Biochemist: How does a binder cover a helical surface where greasy side chains lie among charged ones, given that burying a charge without a partner is costly? The target is a trigger factor C-terminal domain-containing protein from the Parcubacteria group, and the binder is a nanobody.

Target sequence: MEDVIATYVAELLTKAGIDALPEEFKKDYLQKLRAEVEQRLGIMALGELDEDGLKKFEQIMRENETPDQKMLLEFFNKEIPDFEAKVKKTLAQFSEEFLSSAAKLMDLKKAE

Starting nanobody: DVQLVESGGGLVQPGGSLRLSCAYSGSISFPSYLDWYRQAPGKERELVAGIVSLAGKKADSTNYADSVKGRFTISRDSAKNTVYLQMNSLKPEDTAVYYCNAKMFPFLYADAYWGQGTQVTVSS

Folding the sequences together gives this model.
């Protein structure tokens, strides 16, 4: 799962034409973009849990200061039907929004 | 980083009321858990009340310890970045240091933050 997000973000920057930036700026932007993708995925995951699943998740978060990443992944796979497909759908939606925004910014620069 | 600052504690007579505030600075990414805990001398820290916020899809949900149900109310003002704990019908056993806690869940991990605490003393 971690490697999938990193790969996704790198490919997204390439599609947006931002990959040509200096490495120091690219690294910082990758980190910020990853954080936005993670936030979107977290919102999706908790939104897909039913009432029972939310109670179980709540207990995990309150009993653990730093929940085990493996535990959380196994939990979501168990409690969310078709979790992998929902992850892919969320990433596809984020891609569309990001690339649309990037294209719009490039058009504004050309109009100058 | 998120910083949490509690306020509103103090000395109050039994049966009185206090409202605690927890102001947070910095970004709280959703989903998040915003909780009040308390710790009395010689006792373990315990959850008092909590709020779960899911951006844009579900109403916030609340949870209360049995010992405070019907007397305490947790609420949130997102525009002011503040969580409140309204404490009514206070009893001597409510005497404790009250702590604000925030947990944010980006994805498959959590960031947790604690305030420094505010003292509540219920005494005649």
């Amino acid at each position: 799962m971690e490697d999938v997000i990193a790969t996704y973000v790198a490919e997204l920057l390439t599609k947006a034409g931002i990959d040509a930036l200096p490495e120091e700026f690219k690294k910082d932007y990758l980190q910020k973009l990853r954080a936005e993708v993670e936030q979107r995925l977290g919102i999706m995951a908790l939104g897909e849990l039913d009432e029972d699943g939310l109670k179980k998740f709540e207990q995990i978060m309150r009993e653990n200061e730093t929940p085990d990443q493996k535990m959380l992944l196994e939990f979501f796979n168990k409690e969310i039907p078709d979790f992998e497909a929902k992850v892919k759908k969320t990433l596809a939606q984020f891609s569309e929004e990001f690339l649309s925004s990037a294209a719009k910014l490039m058009d504004l620069k050309k109009a100058e | 980083d998120v910083q949490l600052v509690e306020s509103g504690g103090g000395l109050v007579q039994p049966g009185g009321s206090l409202r605690l505030s927890c102001a947070y600075s910095g970004s709280i990414s959703f989903p998040s858990y915003l909780d009040w805990y308390r710790q009395a001398p010689g006792k373990e820290r315990e959850l008092v009340a909590g709020i779960v916020s899911l951006a844009g899809k579900k109403a916030d949900s609340t949870n209360y310890a049995d010992s405070v149900k019907g007397r305490f109310t947790i609420s949130r003002d997102s525009a002011k970045n503040t969580v409140y704990l309204q404490m009514n019908s206070l009893k001597p056993e409510d005497t404790a240091v009250y702590y604000c806690n925030a947990k944010m869940f980006p994805f498959l991990y959590a960031d947790a933050y604690w305030g420094q605490g505010t003292q509540v003393t219920v005494s005649s």

Structural biologist: Every structure here, and every gain, loss or lack of change, is computed rather than measured. Numbering runs sequentially along each chain, without an antibody scheme. Replacements are always in the binder, and the residues they touch are the target's. A variant carries forward only if it beats the running best.

Biochemist: In CDR1, Tyr33 touches the target's Phe57, Glu58, Met61 and Arg62. Does Tyr33Leu strengthen binding?

Structural biologist: Yes, it strengthens predicted binding and becomes the running best. Leucine keeps only Met61 and Arg62, so a smaller aliphatic side chain may fit against them more comfortably than the ring.

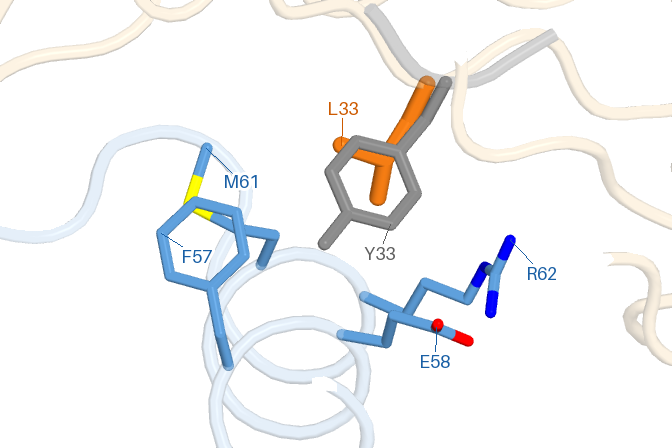
Tyr33Leu, with the old side chain gray, the new one orange, and target Phe57, Glu58, Met61 and Arg62 blue. Each close-up shows one of several predicted models, with close polar atoms joined by dashes; the discussion ignores those that don't recur across predictions.

Biochemist: Pro31 rests on Gly42, Ile43 and Leu46, and Val52 in CDR2 on Glu58. Does Pro31Tyr with Val52Thr raise, lower or preserve binding?

Structural biologist: It raises it in the model, and both carry forward. Tyr31 covers Leu46, Phe57 and Met61, while the binder's Phe30 takes over proline's former patch. Thr52 hydrogen-bonds to Glu58 and Arg62. Either the wider nonpolar cover or the new hydroxyl could be responsible.

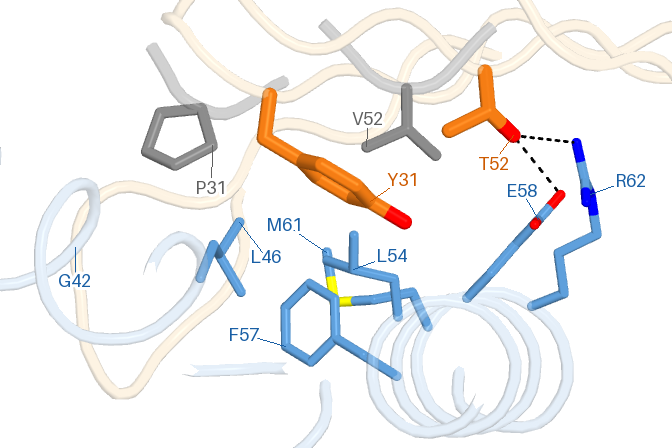
Pro31Tyr and Val52Thr beside target Leu46, Phe57, Glu58, Met61 and Arg62.

Biochemist: Phe30 and Tyr31 now cover that patch. In CDR3, Pro106 grazes Glu38 and Tyr109 hydrogen-bonds to it. What is predicted for Phe30Ile, Tyr31Pro, Pro106Ile and Tyr109Phe together?

Structural biologist: Decline. Ile106 meets Glu38, but Ile30 has no stable partner, Pro31 keeps only Leu46, and Phe109 lacks the bonding hydroxyl. Those losses probably outweigh the gain.

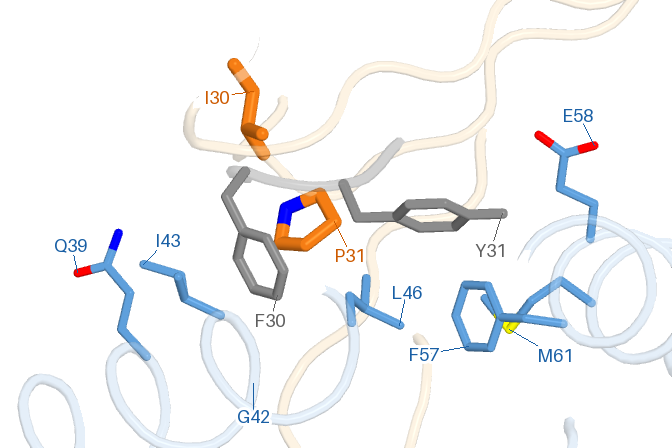
Tyr31Pro and Phe30Ile near target Gly42, Ile43, Leu46 and Phe57.

Biochemist: Phe30 lies on Gly42, Ile43 and Leu46, and Phe105 in CDR3 on Leu46, Phe57, Leu72 and Phe76. Does Phe30Val with Phe105Trp strengthen binding?

Structural biologist: No, predicted binding gets weaker. Val30 keeps its neighbours and adds Gln39; Trp105 gains Gly42 and Met61 but loses Leu72. The binder's Lys103 also loses its hydrogen bond to the Asn64 backbone, so the larger ring may disturb the loop.

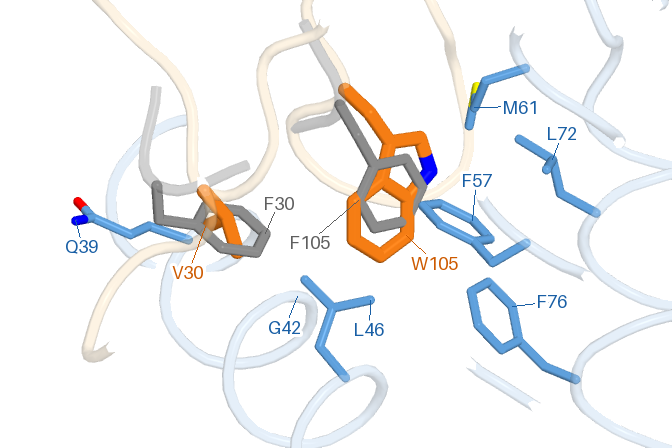
Phe105Trp and Phe30Val with target Gln39, Leu46, Phe57 and Phe76.

Biochemist: At those same two nonpolar contacts, does Phe30Arg with Phe105Met raise, lower or preserve binding?

Structural biologist: It lowers computed binding. Met105 retains all four partners, whereas Arg30 touches only Ile43. A charge probably suits that patch poorly, though flexible methionine may also cost something.

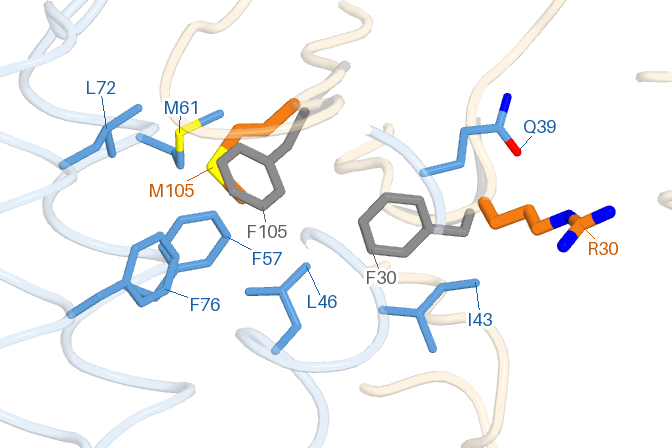
Phe105Met and Phe30Arg with target Ile43, Leu46, Phe57 and Phe76.

Biochemist: Thr52 bonds to Glu58 and Arg62, and Phe105 sits in its hydrophobic pocket. A verdict on the prediction on Thr52Tyr with Phe105Trp?

Structural biologist: Decline, and a large one. Tyr52 leans on Glu58 but makes neither hydrogen bond, and Trp105 again trades Leu72 for Gly42 and Met61. Two enlarged side chains may crowd the interface.

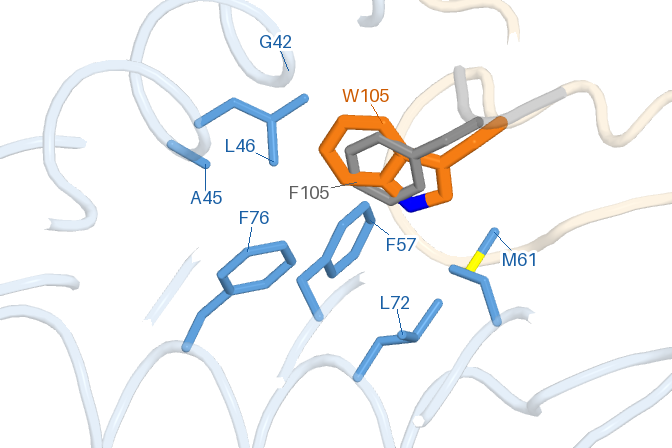
Phe105Trp among target Gly42, Leu46, Phe57, Met61 and Phe76.

Biochemist: Asp35 forms a salt bridge with Arg62. Does Asp35Gln, with Phe105Val in the pocket, strengthen binding?

Structural biologist: No, modelled binding gets much weaker. Neutral Gln35 makes no lasting contact, and Val105 reaches only Phe57. The broken charge pair and the underfilled pocket are both plausible causes.

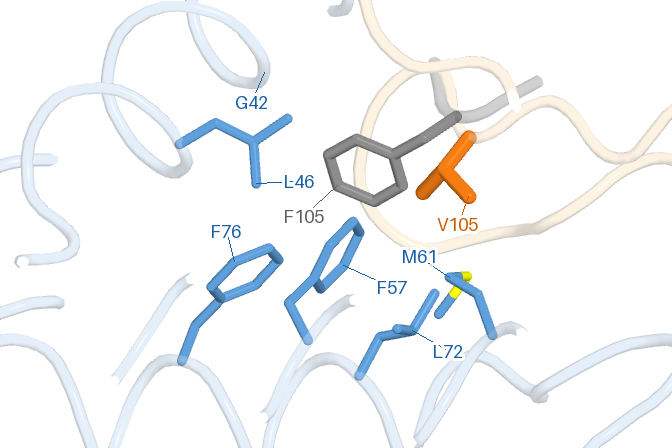
Phe105Val facing target Leu46, Phe57, Leu72 and Phe76.

Biochemist: Phe107 touches Glu38, Leu41, Gly42 and Phe83; Tyr31 and Phe105 share Leu46 and Phe57; Tyr109 bonds to Glu38. Do Tyr31Leu, Phe105Thr, Phe107His and Tyr109Phe raise, lower or preserve binding?

Structural biologist: They lower it sharply in the prediction, and the nanobody shifts position. Leu31 keeps Leu46 and Phe57, but Thr105 only brushes Leu46, His107 moves to Ala35, and Phe109 to Gln69. Exchanging two hydrophobic rings for polar groups probably unseats CDR3.

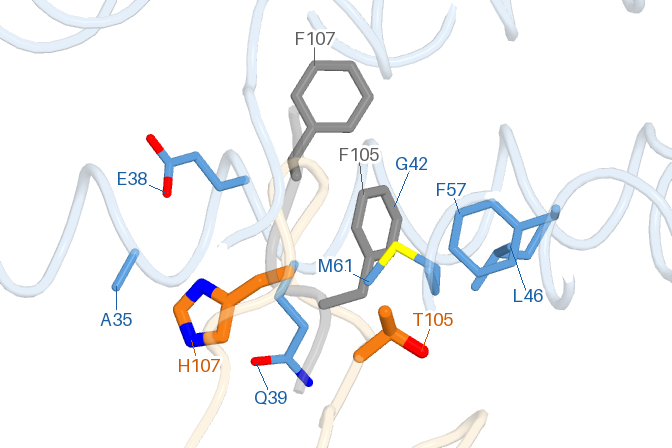
Phe107His and Phe105Thr near target Ala35, Glu38, Gly42 and Leu46.

Biochemist: Tyr109 both lies against Glu38 and bonds to it. What is expected of Tyr109Thr alone?

Structural biologist: Decline. Thr109 loses Glu38 and merely skims Leu72. It still has a hydroxyl, but apparently lacks the reach to deliver it.

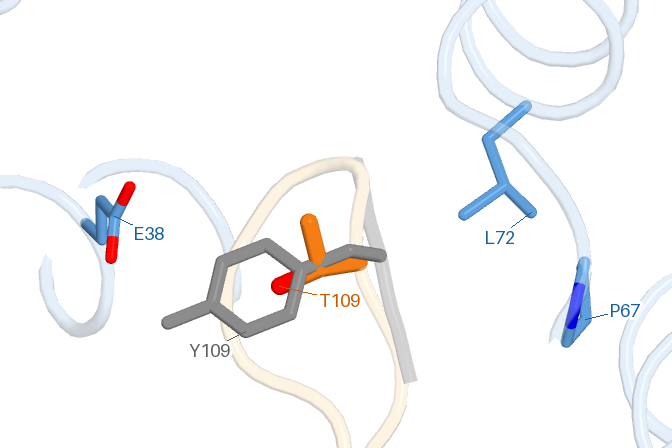
Tyr109Thr with target Glu38, Pro67 and Leu72.

Biochemist: Phe30 covers Gly42, Ile43 and Leu46. Does Phe30Leu by itself strengthen binding?

Structural biologist: No, computed binding gets weaker. Leu30 touches Gln39 and Ile43, giving up Gly42 and Leu46. Glycine leaves a flat spot on a helix, which a ring probably covers better than a branched chain.

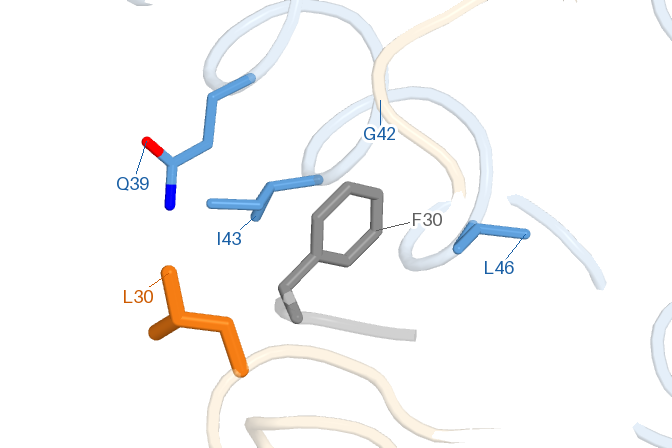
Phe30Leu beside target Gln39, Gly42, Ile43 and Leu46.

Biochemist: Tyr31 and Leu33 share Met61, Asp35 pairs with Arg62, and Phe107 reaches Leu41 and Phe83. Do Tyr31Lys, Leu33Phe, Asp35Ser and Phe107Leu raise, lower or preserve binding?

Structural biologist: They greatly lower predicted binding. No reliable bound arrangement emerges, so contacts cannot explain it. Removing a salt bridge while putting lysine on a greasy surface is a likely burden.

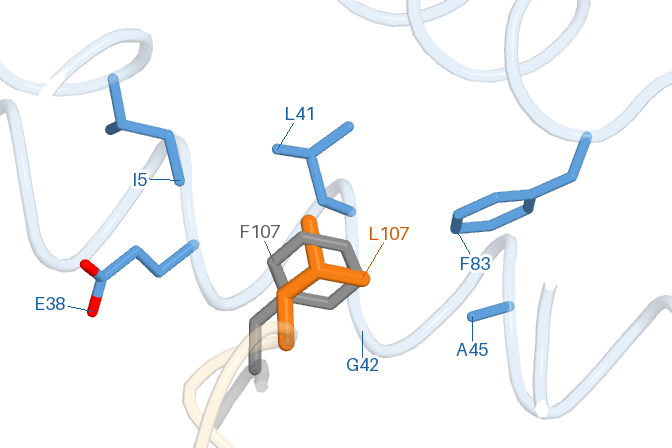
Phe107Leu with target Ile5, Glu38, Leu41 and Phe83.

Biochemist: Ala110 in CDR3 touches Met61 and Pro67. A verdict on the predicted effect of Ala110Val?

Structural biologist: None. Binding is modelled as about the same, so the running best keeps alanine. Valine meets the same two residues, suggesting room for extra bulk but little reward.

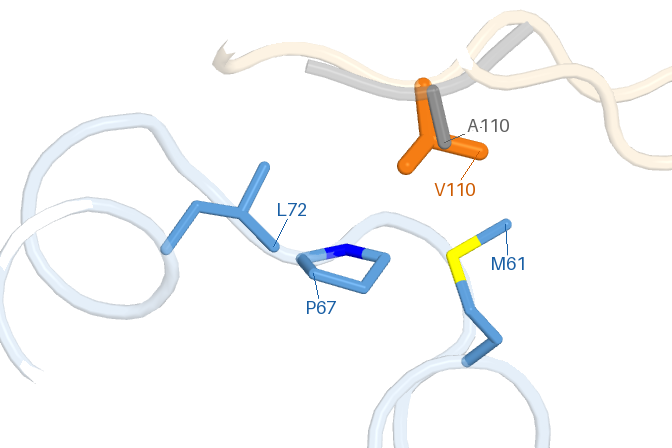
Ala110Val near target Met61, Pro67 and Leu72.

Biochemist: Ile51 grazes Arg62, Phe105 and Phe107 occupy their hydrophobic sites, and Tyr109 holds Glu38. Do Ile51Val, Phe105Asn, Phe107Trp and Tyr109Ser strengthen binding?

Structural biologist: No, binding is expected to be far weaker. Val51 changes little, and Trp107 adds Ala45, Leu73 and Phe76, but Asn105 and Ser109 make no dependable contact. One larger ring seemingly cannot make up for two missing ones.

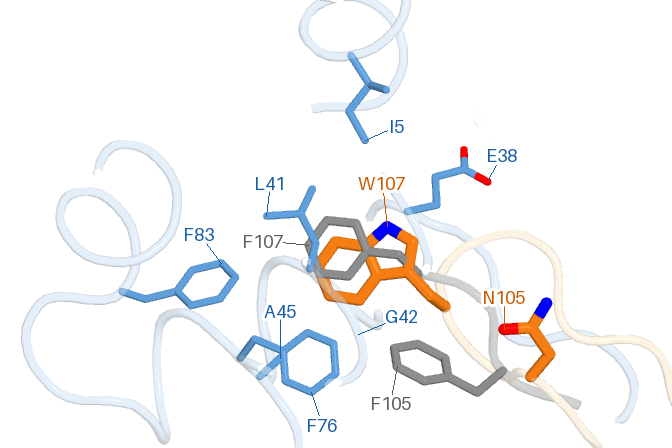
Phe107Trp and Phe105Asn with target Leu41, Ala45, Phe76 and Phe83.

Biochemist: The binder's Leu54 meets the target's own Leu54, Phe107 reaches Phe83, and Ile51 and Ala112 lightly touch Arg62 and Glu65, respectively. Do Ile51Thr, Leu54Val, Phe107Val and Ala112Val raise, lower or preserve binding?

Structural biologist: They lower modelled binding substantially. Thr51 gains a backbone hydrogen bond with Arg62 and Val112 meets Thr66, but Val54 loses contact and Val107 falls short of Phe83. The binder's Lys103 also loses its bonds to the Met61 and Asn64 backbone, suggesting a poorly seated CDR3.

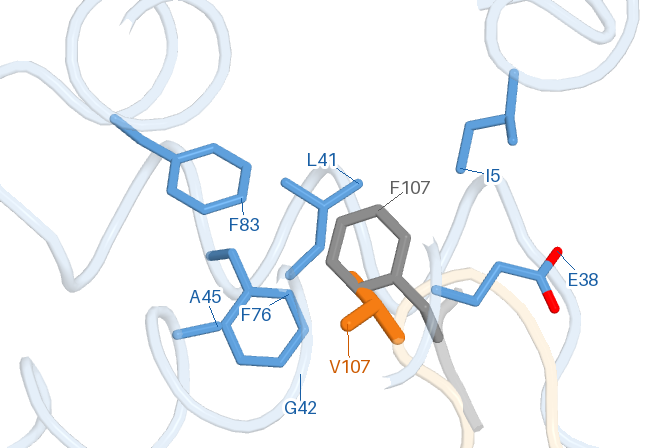
Phe107Val facing target Glu38, Leu41, Gly42 and Phe83.

Biochemist: Leu33 and Ala110 both touch Met61, while the binder's Leu54 and Phe107 sit as before. What is predicted for Leu33Pro, Leu54Phe, Phe107Ser and Ala110Gly?

Structural biologist: Decline, a steep one. The nanobody cannot be placed with confidence, so any reason is tentative: serine removes a large hydrophobic surface, and proline and glycine may alter the loops' shapes.

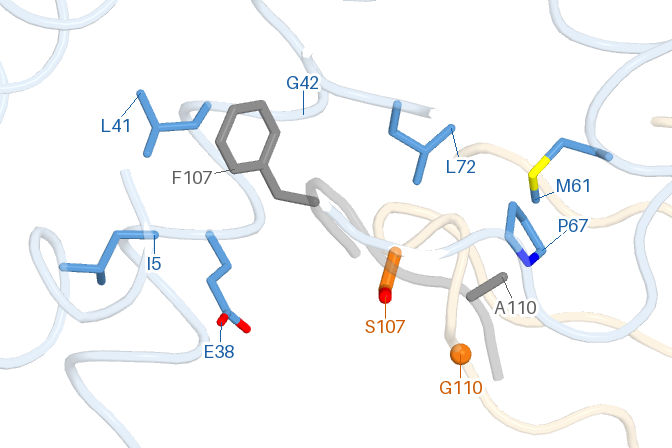
Phe107Ser and Ala110Gly laid onto the earlier design's pose, with target Leu41, Met61 and Pro67.

Biochemist: Tyr31 covers Leu46, Phe57 and Met61, and Leu108 in CDR3 nestles among Gln69, Leu72, Leu73 and Phe76. Does Tyr31Met with Leu108Asn strengthen binding?

Structural biologist: No, predicted binding gets much weaker. Met31 moves onto Gly42, Ile43 and Leu46. Asn108 keeps only Gln69, with a hydrogen bond between their backbones, which probably cannot repay the lost nonpolar packing.

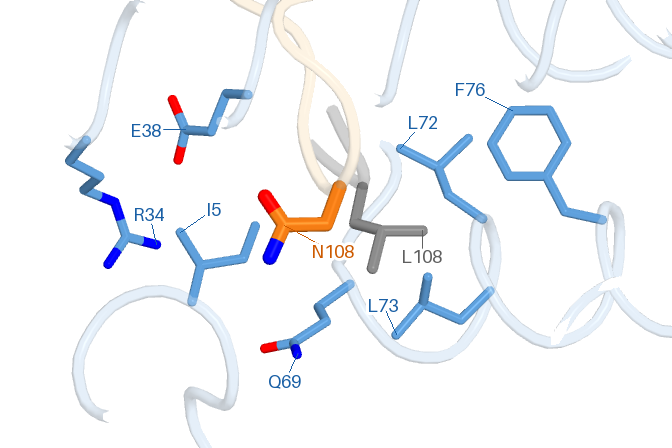
Leu108Asn among target Gln69, Leu72, Leu73 and Phe76.

Biochemist: Phe30 lies over the Gly42 patch, and Leu33 against Met61 and Arg62. Does Phe30Leu with Leu33Arg raise, lower or preserve binding?

Structural biologist: It lowers computed binding severely, leaving no trustworthy model of the complex. Phe30Leu alone is milder, so Arg33 probably adds harm, perhaps by repelling the target's Arg62.

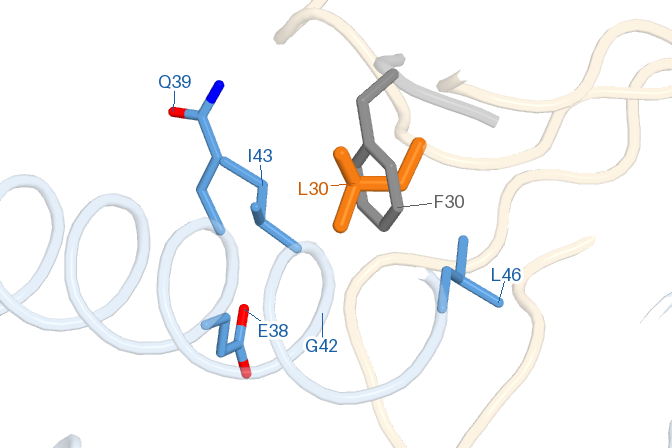
Phe30Leu with target Glu38, Gly42, Ile43 and Leu46.

Biochemist: The binder's Lys57 in CDR2 has no stable partner, Pro106 grazes Glu38, Ala110 touches Met61 and Pro67, and Ala112 skims Glu65. A verdict on the prediction on Lys57Arg, Pro106Arg, Ala110Val and Ala112Asn?

Structural biologist: Improvement. All four join the running best. Arg57 forms a salt bridge with Glu51, and Asn112 hydrogen-bonds to the Glu65 backbone. Arg106 hardly meets Glu38, and Val110, neutral alone, keeps the same partners. The new polar links are the likeliest explanation, though neither is isolated.

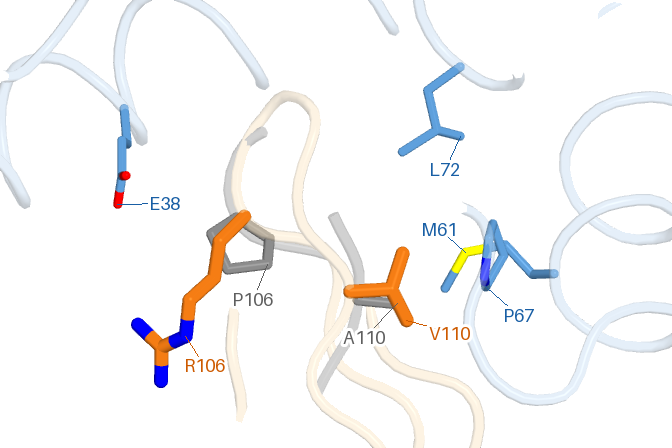
Ala110Val and Pro106Arg with target Glu38, Met61, Pro67 and Leu72.

Biochemist: Leu33 touches Met61 and Arg62, while Phe105, Phe107 and Leu108 cover the surface around Leu41, Leu46, Phe76 and Phe83. Do Leu33Ser, Phe105Asn, Phe107Gly and Leu108Arg strengthen binding?

Structural biologist: No, modelled binding gets far weaker, and no convincing pose remains. Removing four hydrophobic side chains presumably leaves too little to bury against the target.

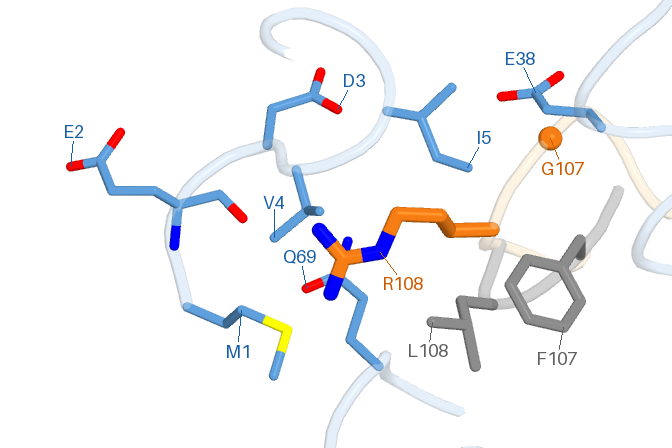
Leu108Arg and Phe107Gly laid onto the earlier design's pose, with target Ile5, Glu38 and Gln69.

Biochemist: Which design is best overall?

Structural biologist: The one carrying Pro31Tyr, Tyr33Leu, Val52Thr, Lys57Arg, Pro106Arg, Ala110Val and Ala112Asn. It is predicted to bind far better than the start, with a confidently modelled interface.

Final nanobody: DVQLVESGGGLVQPGGSLRLSCAYSGSISFYSLLDWYRQAPGKERELVAGITSLAGRKADSTNYADSVKGRFTISRDSAKNTVYLQMNSLKPEDTAVYYCNAKMFRFLYVDNYWGQGTQVTVSS

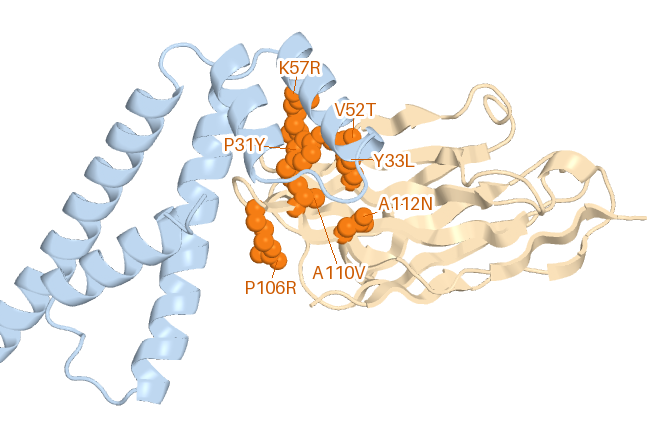
The final complex, with the target pale blue, the binder pale orange, and side chains that differ from the start as orange spheres.

Biochemist: What does this target want from a binder?

Structural biologist: The predictions favor a hydrophobic centre: the binder's Phe105, Phe107 and Leu108 against the helices, rings at 30 and 31, and leucine at 33. Single replacements support Phe30 and Leu33; the rest is inferred from combined changes. Tyrosine also beats threonine at 109, although its Glu38 bond is not among the final design's main contacts.

Around that centre, they favor matched polar partners: the binder's Asp35 for Arg62, Thr52 for Glu58, Arg57 for Glu51, and Lys103 and Asn112 for the target backbone from Met61 to Glu65. They disfavor variants that put small or polar residues into the centre, enlarge 105 to tryptophan, place positive charges at 30, 31 or 33, or give up the Asp35 salt bridge.